Side-chain changes in a nanobody against an Amblyomma lipocalin

The target was putative lipocalin-3 1 from Amblyomma.

Target sequence: MADVRISSMLFAFLLTAVSADDNDVVQNSTVDVVKFLQQSPKLWVYNTTEPGNIKCRLDFYTTITDNQTSFSRSYLNSTRKEEKKLTGKFFVYEGGNKPAPGKYDAIEIKDDTTTEYPLSEEVFEFQSDDETCAIVAVLDNSSGITKTWLDLRVSSTAIESQKGKKCAERFEEILKIYHERDRKWRISYDSDCKTEQS

Starting nanobody, numbered sequentially along the chain: EVQLVESGGGLVQAGGSLRLSCAASGRTPSIKLFGWFRQAPGKERTFVARISKPGDGTYYADSVKGRFTISRDNAKNTVYLQMNSLKPEDTAIYYCAASHFRALADDWTYWGQGTQVTVSS

The two are predicted to dock like this:
């Protein structure tokens, strides 16, 4: 549970040798979810720490305004294909000030039957400079208990390219650095996903 | 890699105040969440407060709300816990923690060694 027994070598001395530049491991660009989705309106989940066997999750953001979106979400659950129509309201996670004027980093998600209570919140923690991939934290409330996981989401235009490969490698690097627990991840996309979603 | 070093602990009389500091070094620009935890002898470590980036959203455990204030100074890469109206029940080792993810608050990647706070009656 708590790994509080830190080595006695965790001294103030390491503090004095600080490297100021640590953005080589993660994208250091400011997140702007509206701009990201405008650039990448078809967005696949490539890697995920969500347990289970959901595959080929695709979001298609069909309308995007400065504060909300309508999108479809499709996926394979085992062999069963499912699709839902959803709406999203953009916001700044945890109620703080916006990271920059007019920028949002999170989406509150509802379906057409839930007008008062959101199904989930999705927080864009990191995005690539070219706006083709992002690391998204999901807070899912659809089962009555909040479940959380991380997704690597990749634009449909990039996912089978060298850009998509670099995004996946970066996700794995982030998981190695940021997780010391037994948080498992899986690949949830393969090239058959495009043929099965059409 | 991120290293966290706490300071400012000590012995204080009940009703007094202390300010804890947590100096962060290493790959700190990608840190999105800082928090304070505490562990009393023989107890499990418990959440005290957290502060997130961007926007400095804060959240406190009920037991400290109104008495403790978390804040940060980005120029110094330092997070503070101002503890007022201290009670003997606040006696614990206080740990600073950090995460690259705001929405996975129970998945803290980096931890300091802790600083002892003792509140005498």
């Amino acid at each position: 549970m708590a790994d509080v027994r830190i080595s006695s070598m965790l001294f103030a001395f390491l503090l004095t040798a600080v490297s100021a530049d640590d953005n080589d491991v993660v994208q250091n660009s400011t997140v702007d979810v509206v701009k990201f989705l405008q650039q990448s309106p078809k967005l696949w989940v490539y890697n995920t720490t969500e347990p289970g066997n959901i595959k080929c999750r695709l979001d298609f953001y069909t309308t995007i305004t400065d504060n909300q979106t309508s999108f479809s979400r499709s996926y394979l659950n085992s062999t069963r294909k499912e699709e839902k129509k959803l709406t999203g309201k953009f916001f700044v996670y945890e109620g703080g000030n916006k990271p920059a004027p007019g920028k949002y980093d999170a989406i509150e998600i509802k379906d057409d039957t839930t007008t008062e209570y959101p199904l989930s919140e999705e927080v864009f923690e990191f995005q690539s400079d070219d706006e083709t991939c992002a690391i998204v934290a999901v807070l899912d409330n659809s089962s009555g208990i909040t479940k959380t996981w991380l997704d690597l989401r990749v634009s449909s235009t990039a996912i089978e390219s060298q850009k998509g490969k670099k995004c996946a490698e970066r996700f794995e690097e982030i998981l190695k650095i940021y997780h010391e627990r037994d948080r498992k991840w899986r690949i949830s996309y393969d090239s058959d996903c495009k043929t099965e979603q059409s | 890699e991120v290293q966290l070093v706490e300071s400012g602990g000590g012995l204080v009389q009940a009703g007094g105040s202390l300010r804890l500091s947590c100096a962060a070094s290493g790959r700190t620009p990608s840190i999105k969440l800082f928090g304070w935890f505490r562990q009393a002898p023989g107890k499990e470590r418990t959440f005290v407060a957290r502060i997130s980036k961007p926007g400095d959203g804060t959240y406190y455990a009920d037991s400290v709300k109104g008495r403790f204030t978390i804040s940060r100074d980005n120029a110094k890469n330092t997070v503070y816990l101002q503890m007022n109206s201290l009670k003997p029940e606040d006696t614990a080792i206080y740990y600073c923690a950090a995460s690259h993810f705001r929405a996975l608050a129970d998945d803290w990647t980096y931890w300091g060694q802790g600083t002892q706070v003792t509140v005498s009656s």

All structures and outcomes here came from computed predictions, and no affinity was measured.

The first round made the change P29H in the nanobody's CDR1, which was predicted to destabilize the complex greatly. Pro29 had rested against target Asp22, whereas the histidine variant could not be placed reliably on the target. Proline may have helped shape the loop, though there were no dependable new contacts to support that idea. The starting design remained the reference, the best design so far.

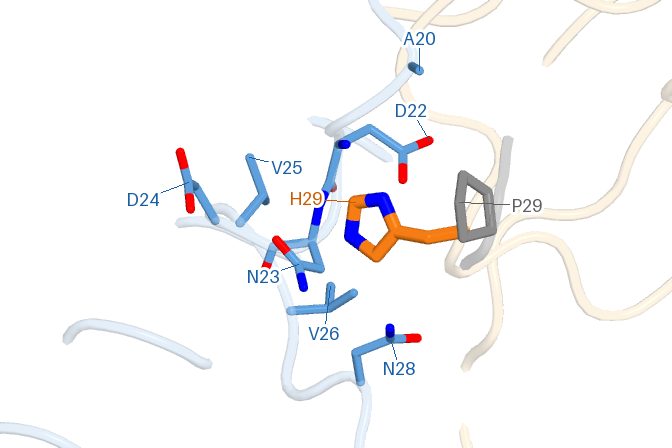
P29H overlaid on the earlier pose near target Asp22, Asp24 and Val26, with the old side chain gray, the new one orange and target residues blue. Each close-up shows one of several predicted models, with close polar atoms joined by dashes; the description keeps to bonds found in a majority of the models.

Round two introduced T109P in CDR3, and predicted affinity increased sharply. Thr109 had only grazed target Ile177, Tyr178 and His179, while proline packed against Ile177 and Tyr178. The binder shifted, and its Ser99 and the backbone of its His100 gained hydrogen bonds to Tyr178, although Pro29 left target Asp22 and Arg102 lost a hydrogen bond to target Phe124. The nonpolar proline ring probably suited this hydrophobic patch and may also have stiffened the loop. T109P was carried forward in the new reference.

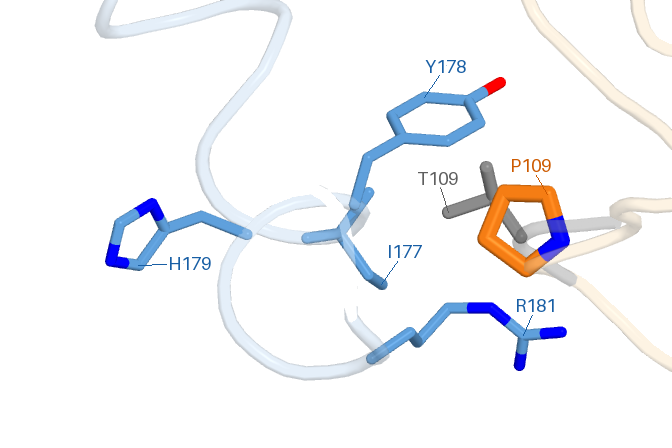
T109P beside target Ile177, Tyr178, His179 and Arg181.

In round three, F101S in CDR3 brought a large decrease in predicted affinity. Phe101 had nestled among target Glu125, Phe126, Ile135, Leu150, Ile174 and Tyr178. With serine, no trustworthy binding arrangement emerged. A small polar side chain presumably could not fill this mostly hydrophobic pocket, and phenylalanine was retained.

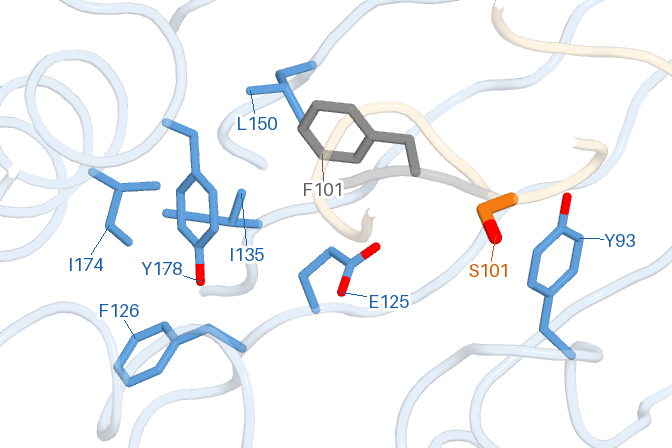
F101S among target Phe126, Ile135, Leu150, Ile174 and Tyr178.

Round four combined G55T in CDR2 with A105I in CDR3, and the pair was predicted to stabilize the complex. The backbone of Gly55 had formed a hydrogen bond with that of target Asn97. In the shifted pose, Thr55 merely brushed target Val92, Tyr93, Glu94 and Lys98. Neither alanine nor isoleucine at binder position 105 touched the target consistently. The contacts therefore did not explain the gain, and neither change could be credited alone. Both entered the reference.

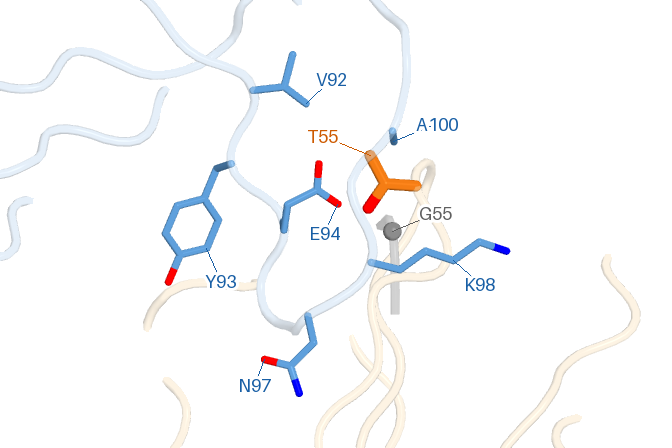
G55T near target Val92, Tyr93, Glu94, Asn97 and Lys98.

With S30E in CDR1, the fifth round increased predicted affinity. Glutamate kept the packing that serine had made on target Val26 and added a salt bridge to target Arg170, which apparently outweighed its closeness to the negatively charged Asp24. The pose moved again. Binder His100 gained a further hydrogen bond to target Tyr178, Leu104 traded target Thr148 and Leu150 for Tyr178 and Asp182, and Asp107 lost its salt bridge to target Arg183. This rearrangement may also have contributed, and the variant became the reference.

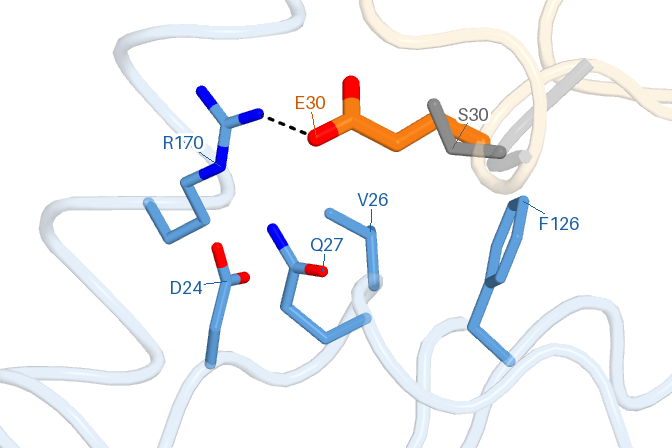
S30E with target Asp24, Val26, Phe126 and Arg170.

Round six tested H100Y in CDR3, and predicted affinity decreased. His100 had packed against target Phe126, Ile174 and Tyr178, hydrogen bonding to Tyr178 through both backbone and side chain. Tyrosine preserved the packing and reached Ile177 as well, but lost the side-chain bond. Binder Asp107 also lost its hydrogen bonds to target His179. The larger ring's extra packing seemed a poor exchange for these polar contacts, and the reference stood.

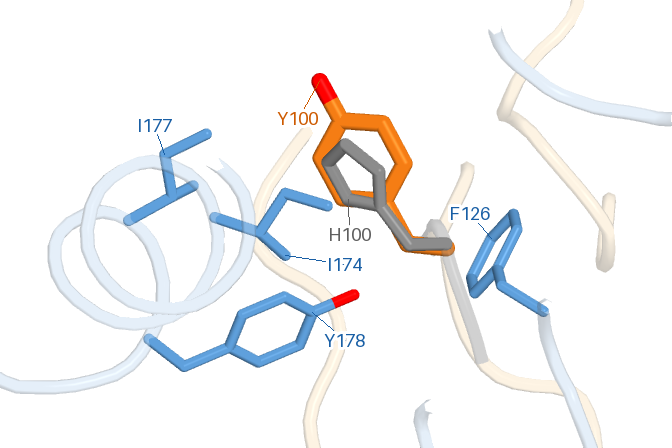
H100Y against target Phe126, Ile174, Ile177 and Tyr178.

The seventh round's change, D107G in CDR3, was predicted to destabilize the complex. Asp107 had lain against target Tyr178, His179 and Asp182, with hydrogen bonds to the backbone and side chain of His179. Glycine made only glancing contact with Tyr178. Removing the charge near Asp182, even with new packing of binder Ile105 on target Ala137, Thr148 and Trp149, apparently did not make up for the loss. Aspartate was kept.

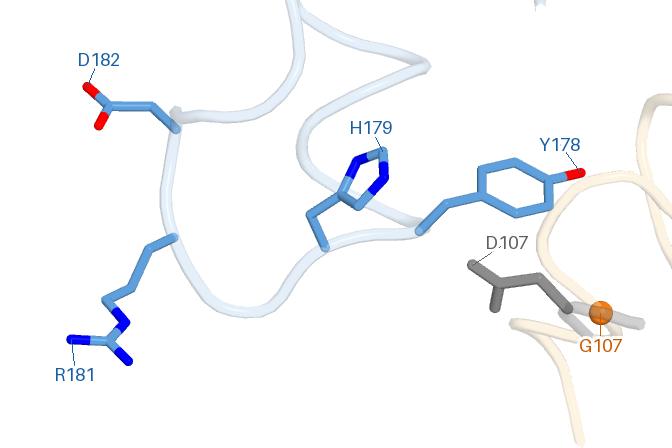
D107G near target Tyr178, His179, Arg181 and Asp182.

Predicted affinity decreased in round eight, which made the CDR1 change E30Y. Tyrosine still packed on target Val26 and added Phe126 and Ile174, but could not form the salt bridge to Arg170. Glutamate had now outperformed both a small and a large neutral residue, suggesting that charge mattered more here than contact area. Glu30 stayed in the reference.

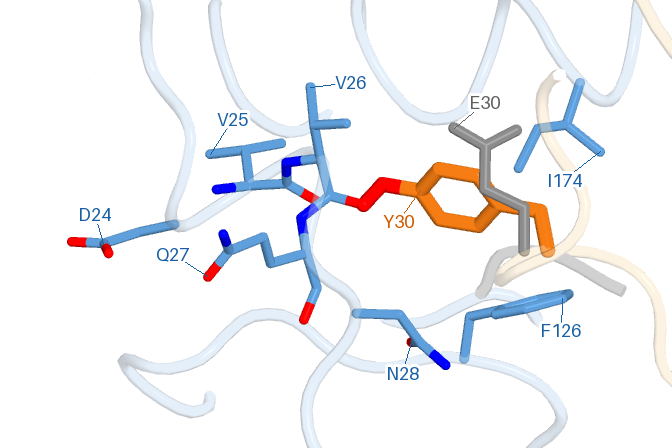
E30Y beside target Asp24, Val26, Phe126 and Ile174.

Round nine tried Y110F in CDR3 and left predicted affinity essentially unchanged. Either ring packed against target Ile177, so the tyrosine hydroxyl appeared to add little. Binder Leu104 lost contact with target Asp182 at no evident cost. With no clear gain, the reference kept Tyr110.

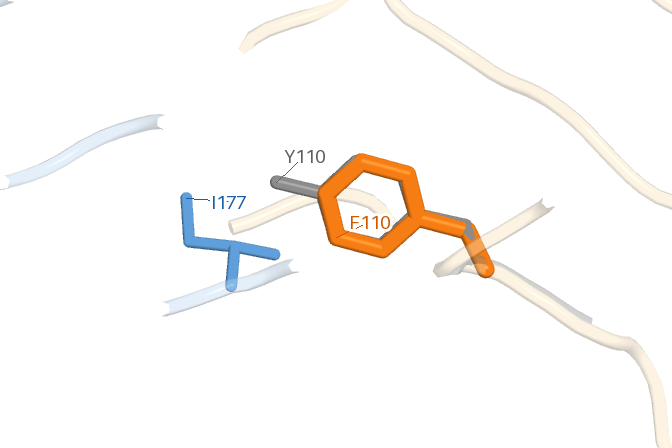
Y110F next to target Ile177.

In round ten, H100D was predicted to destabilize the complex severely. Unlike histidine, aspartate made no lasting contact with target Phe126, Ile174 or Tyr178. The binder shifted and its Glu30 stopped packing on target Val26, although Asp107 regained the salt bridge to target Arg183. A short, charged side chain was probably ill suited to the largely nonpolar surface that the histidine ring had covered. The change was discarded.

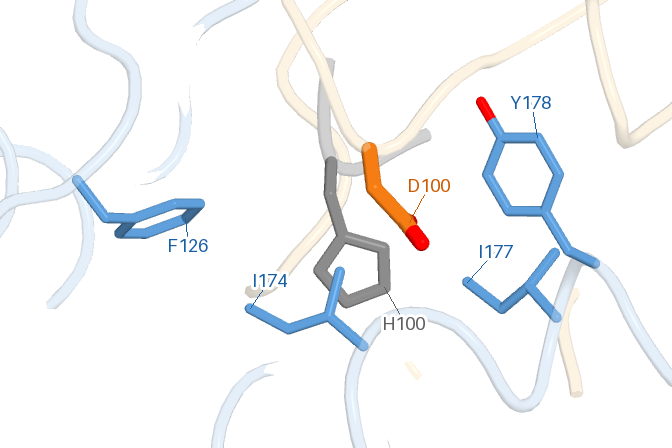
H100D with target Phe126, Ile174, Ile177 and Tyr178.

Round eleven made the CDR3 change D106S, which decreased predicted affinity. Asp106 had scarcely reached target Arg181, and serine had no consistent partner. As the pose shifted, binder Thr55 lost its contacts with target Glu94, while binder Arg50 gained a salt bridge to that residue. The local contacts explained little, though aspartate may have offered a longer-range attraction to Arg181 or supported the loop's shape. The reference was unchanged.

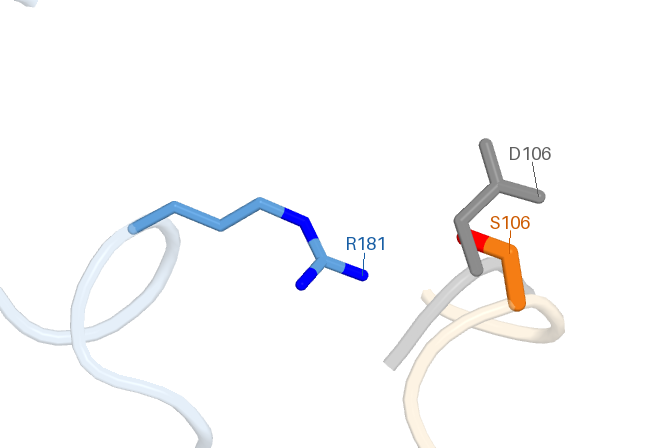
D106S near target Arg181.

The twelfth round paired R27V in CDR1 with L104R in CDR3, and predicted affinity decreased steeply. Arg27 had sat near the likewise positive target Arg170, and Leu104 had packed on target Tyr178 and Asp182. The variant could not be positioned with any certainty. Removing a repulsion might have been expected to help, and replacing a packed leucine with a charged residue to hurt, but the effects could not be separated. Neither change was kept.

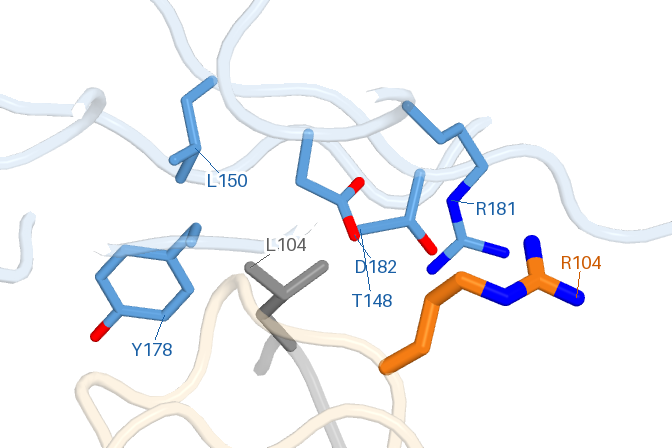
L104R overlaid on the earlier pose, with target Thr148, Leu150, Tyr178, Arg181 and Asp182.

Round thirteen introduced S99Q in CDR3, a change predicted to destabilize the complex strongly. Serine had formed a hydrogen bond to target Tyr178, whereas glutamine only packed against it. Farther away, binder Ser52 and Thr55 lost their hydrogen bonds to target Glu94. Glutamine can hydrogen bond too, so its greater length was the likelier problem. Ser99 was retained.

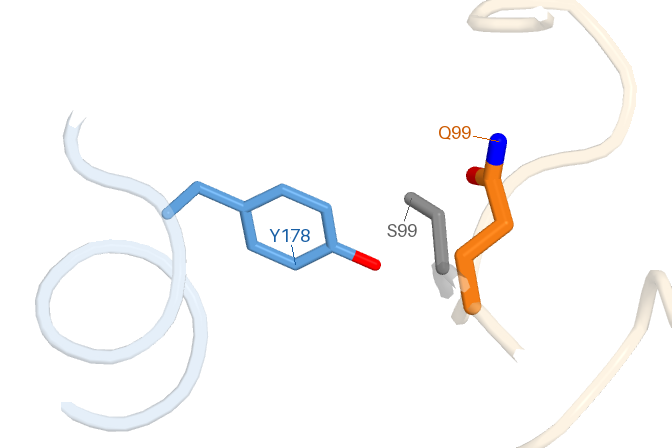
S99Q beside target Tyr178.

H100E, in round fourteen, produced a large decrease in predicted affinity. Glutamate kept histidine's hydrogen bonding to target Tyr178 and its packing on Phe126 and Tyr178, but lost Ile174. Binder Glu30 also ceased packing on target Val26. Both acidic replacements at position 100 had fared much worse than histidine, and tyrosine less badly, which suggested a cost to placing negative charge against this surface even when hydrogen bonds survived. The reference kept His100.

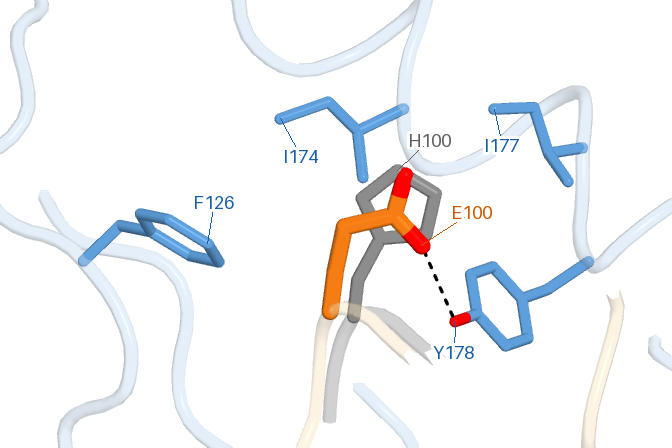
H100E among target Phe126, Ile174, Ile177 and Tyr178.

Round fifteen tested K32F in CDR1, and the complex was predicted to be far less stable. Lys32 had hydrogen bonded to the backbone of target Ser29 and Glu125 while packing on Ser29 and Phe126. Phenylalanine packed on target Asn28 and Phe126 but had no side-chain donor for those bonds. The pose shifted, and binder Glu30 lost its salt bridge to target Arg170. Lysine's amino group had probably helped hold CDR1 in place, and the change was dropped.

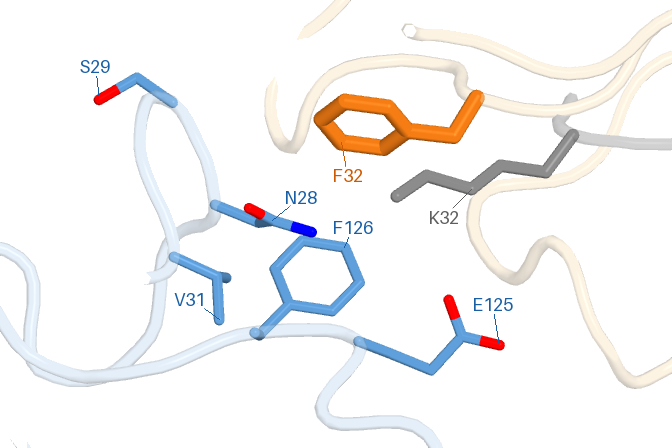
K32F near target Asn28, Ser29, Glu125 and Phe126.

The best design overall was the reference established in round five, carrying S30E, G55T, A105I and T109P. Its predicted affinity was much higher than that of the starting nanobody, and its interface was modelled with confidence.

Final sequence: EVQLVESGGGLVQAGGSLRLSCAASGRTPEIKLFGWFRQAPGKERTFVARISKPTDGTYYADSVKGRFTISRDNAKNTVYLQMNSLKPEDTAIYYCAASHFRALIDDWPYWGQGTQVTVSS

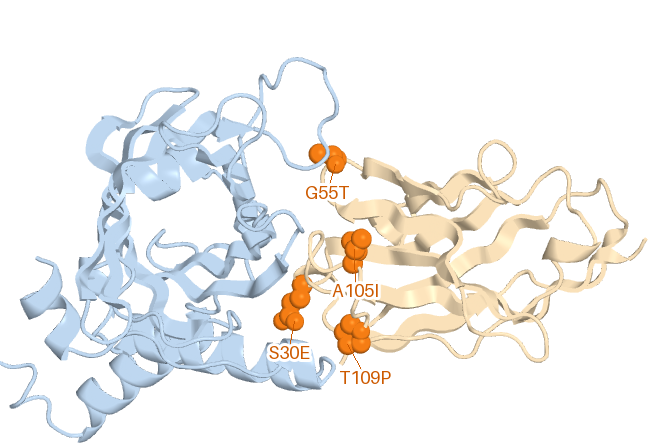
The whole final complex, with the target pale blue, the binder pale orange and the side chains that differ from the start as orange spheres.

Taken together, the predictions favored a binder whose CDR3 covered the target's hydrophobic surface around Phe126, Ile174, Ile177 and Tyr178. That meant a large nonpolar ring at binder position 101, proline at 109, and either tyrosine or phenylalanine at 110. Hydrogen bonds accompanied this packing, with a small serine at 99 and histidine at 100 engaging target Tyr178, and aspartate at 107 engaging His179. In CDR1, the predictions favored glutamate at 30 facing target Arg170 and lysine at 32 reaching the target backbone. Binder Arg102 formed salt bridges to target Asp105 and Glu125, and the backbone of Ala103 bonded to Glu125, but neither position was varied. Thr55, which contacted target Glu94 in the final model, was tested and favored only together with Ile105.

The predictions disfavored acidic residues at binder position 100, serine at 101, the longer glutamine at 99 and glycine at 107. They also went against the tested replacements of Pro29 and Asp106, and against R27V combined with L104R. At positions 30, 32 and 100, a bulky aromatic side chain that gave up a salt bridge or hydrogen bond decreased predicted affinity, even when it found new surface to pack against.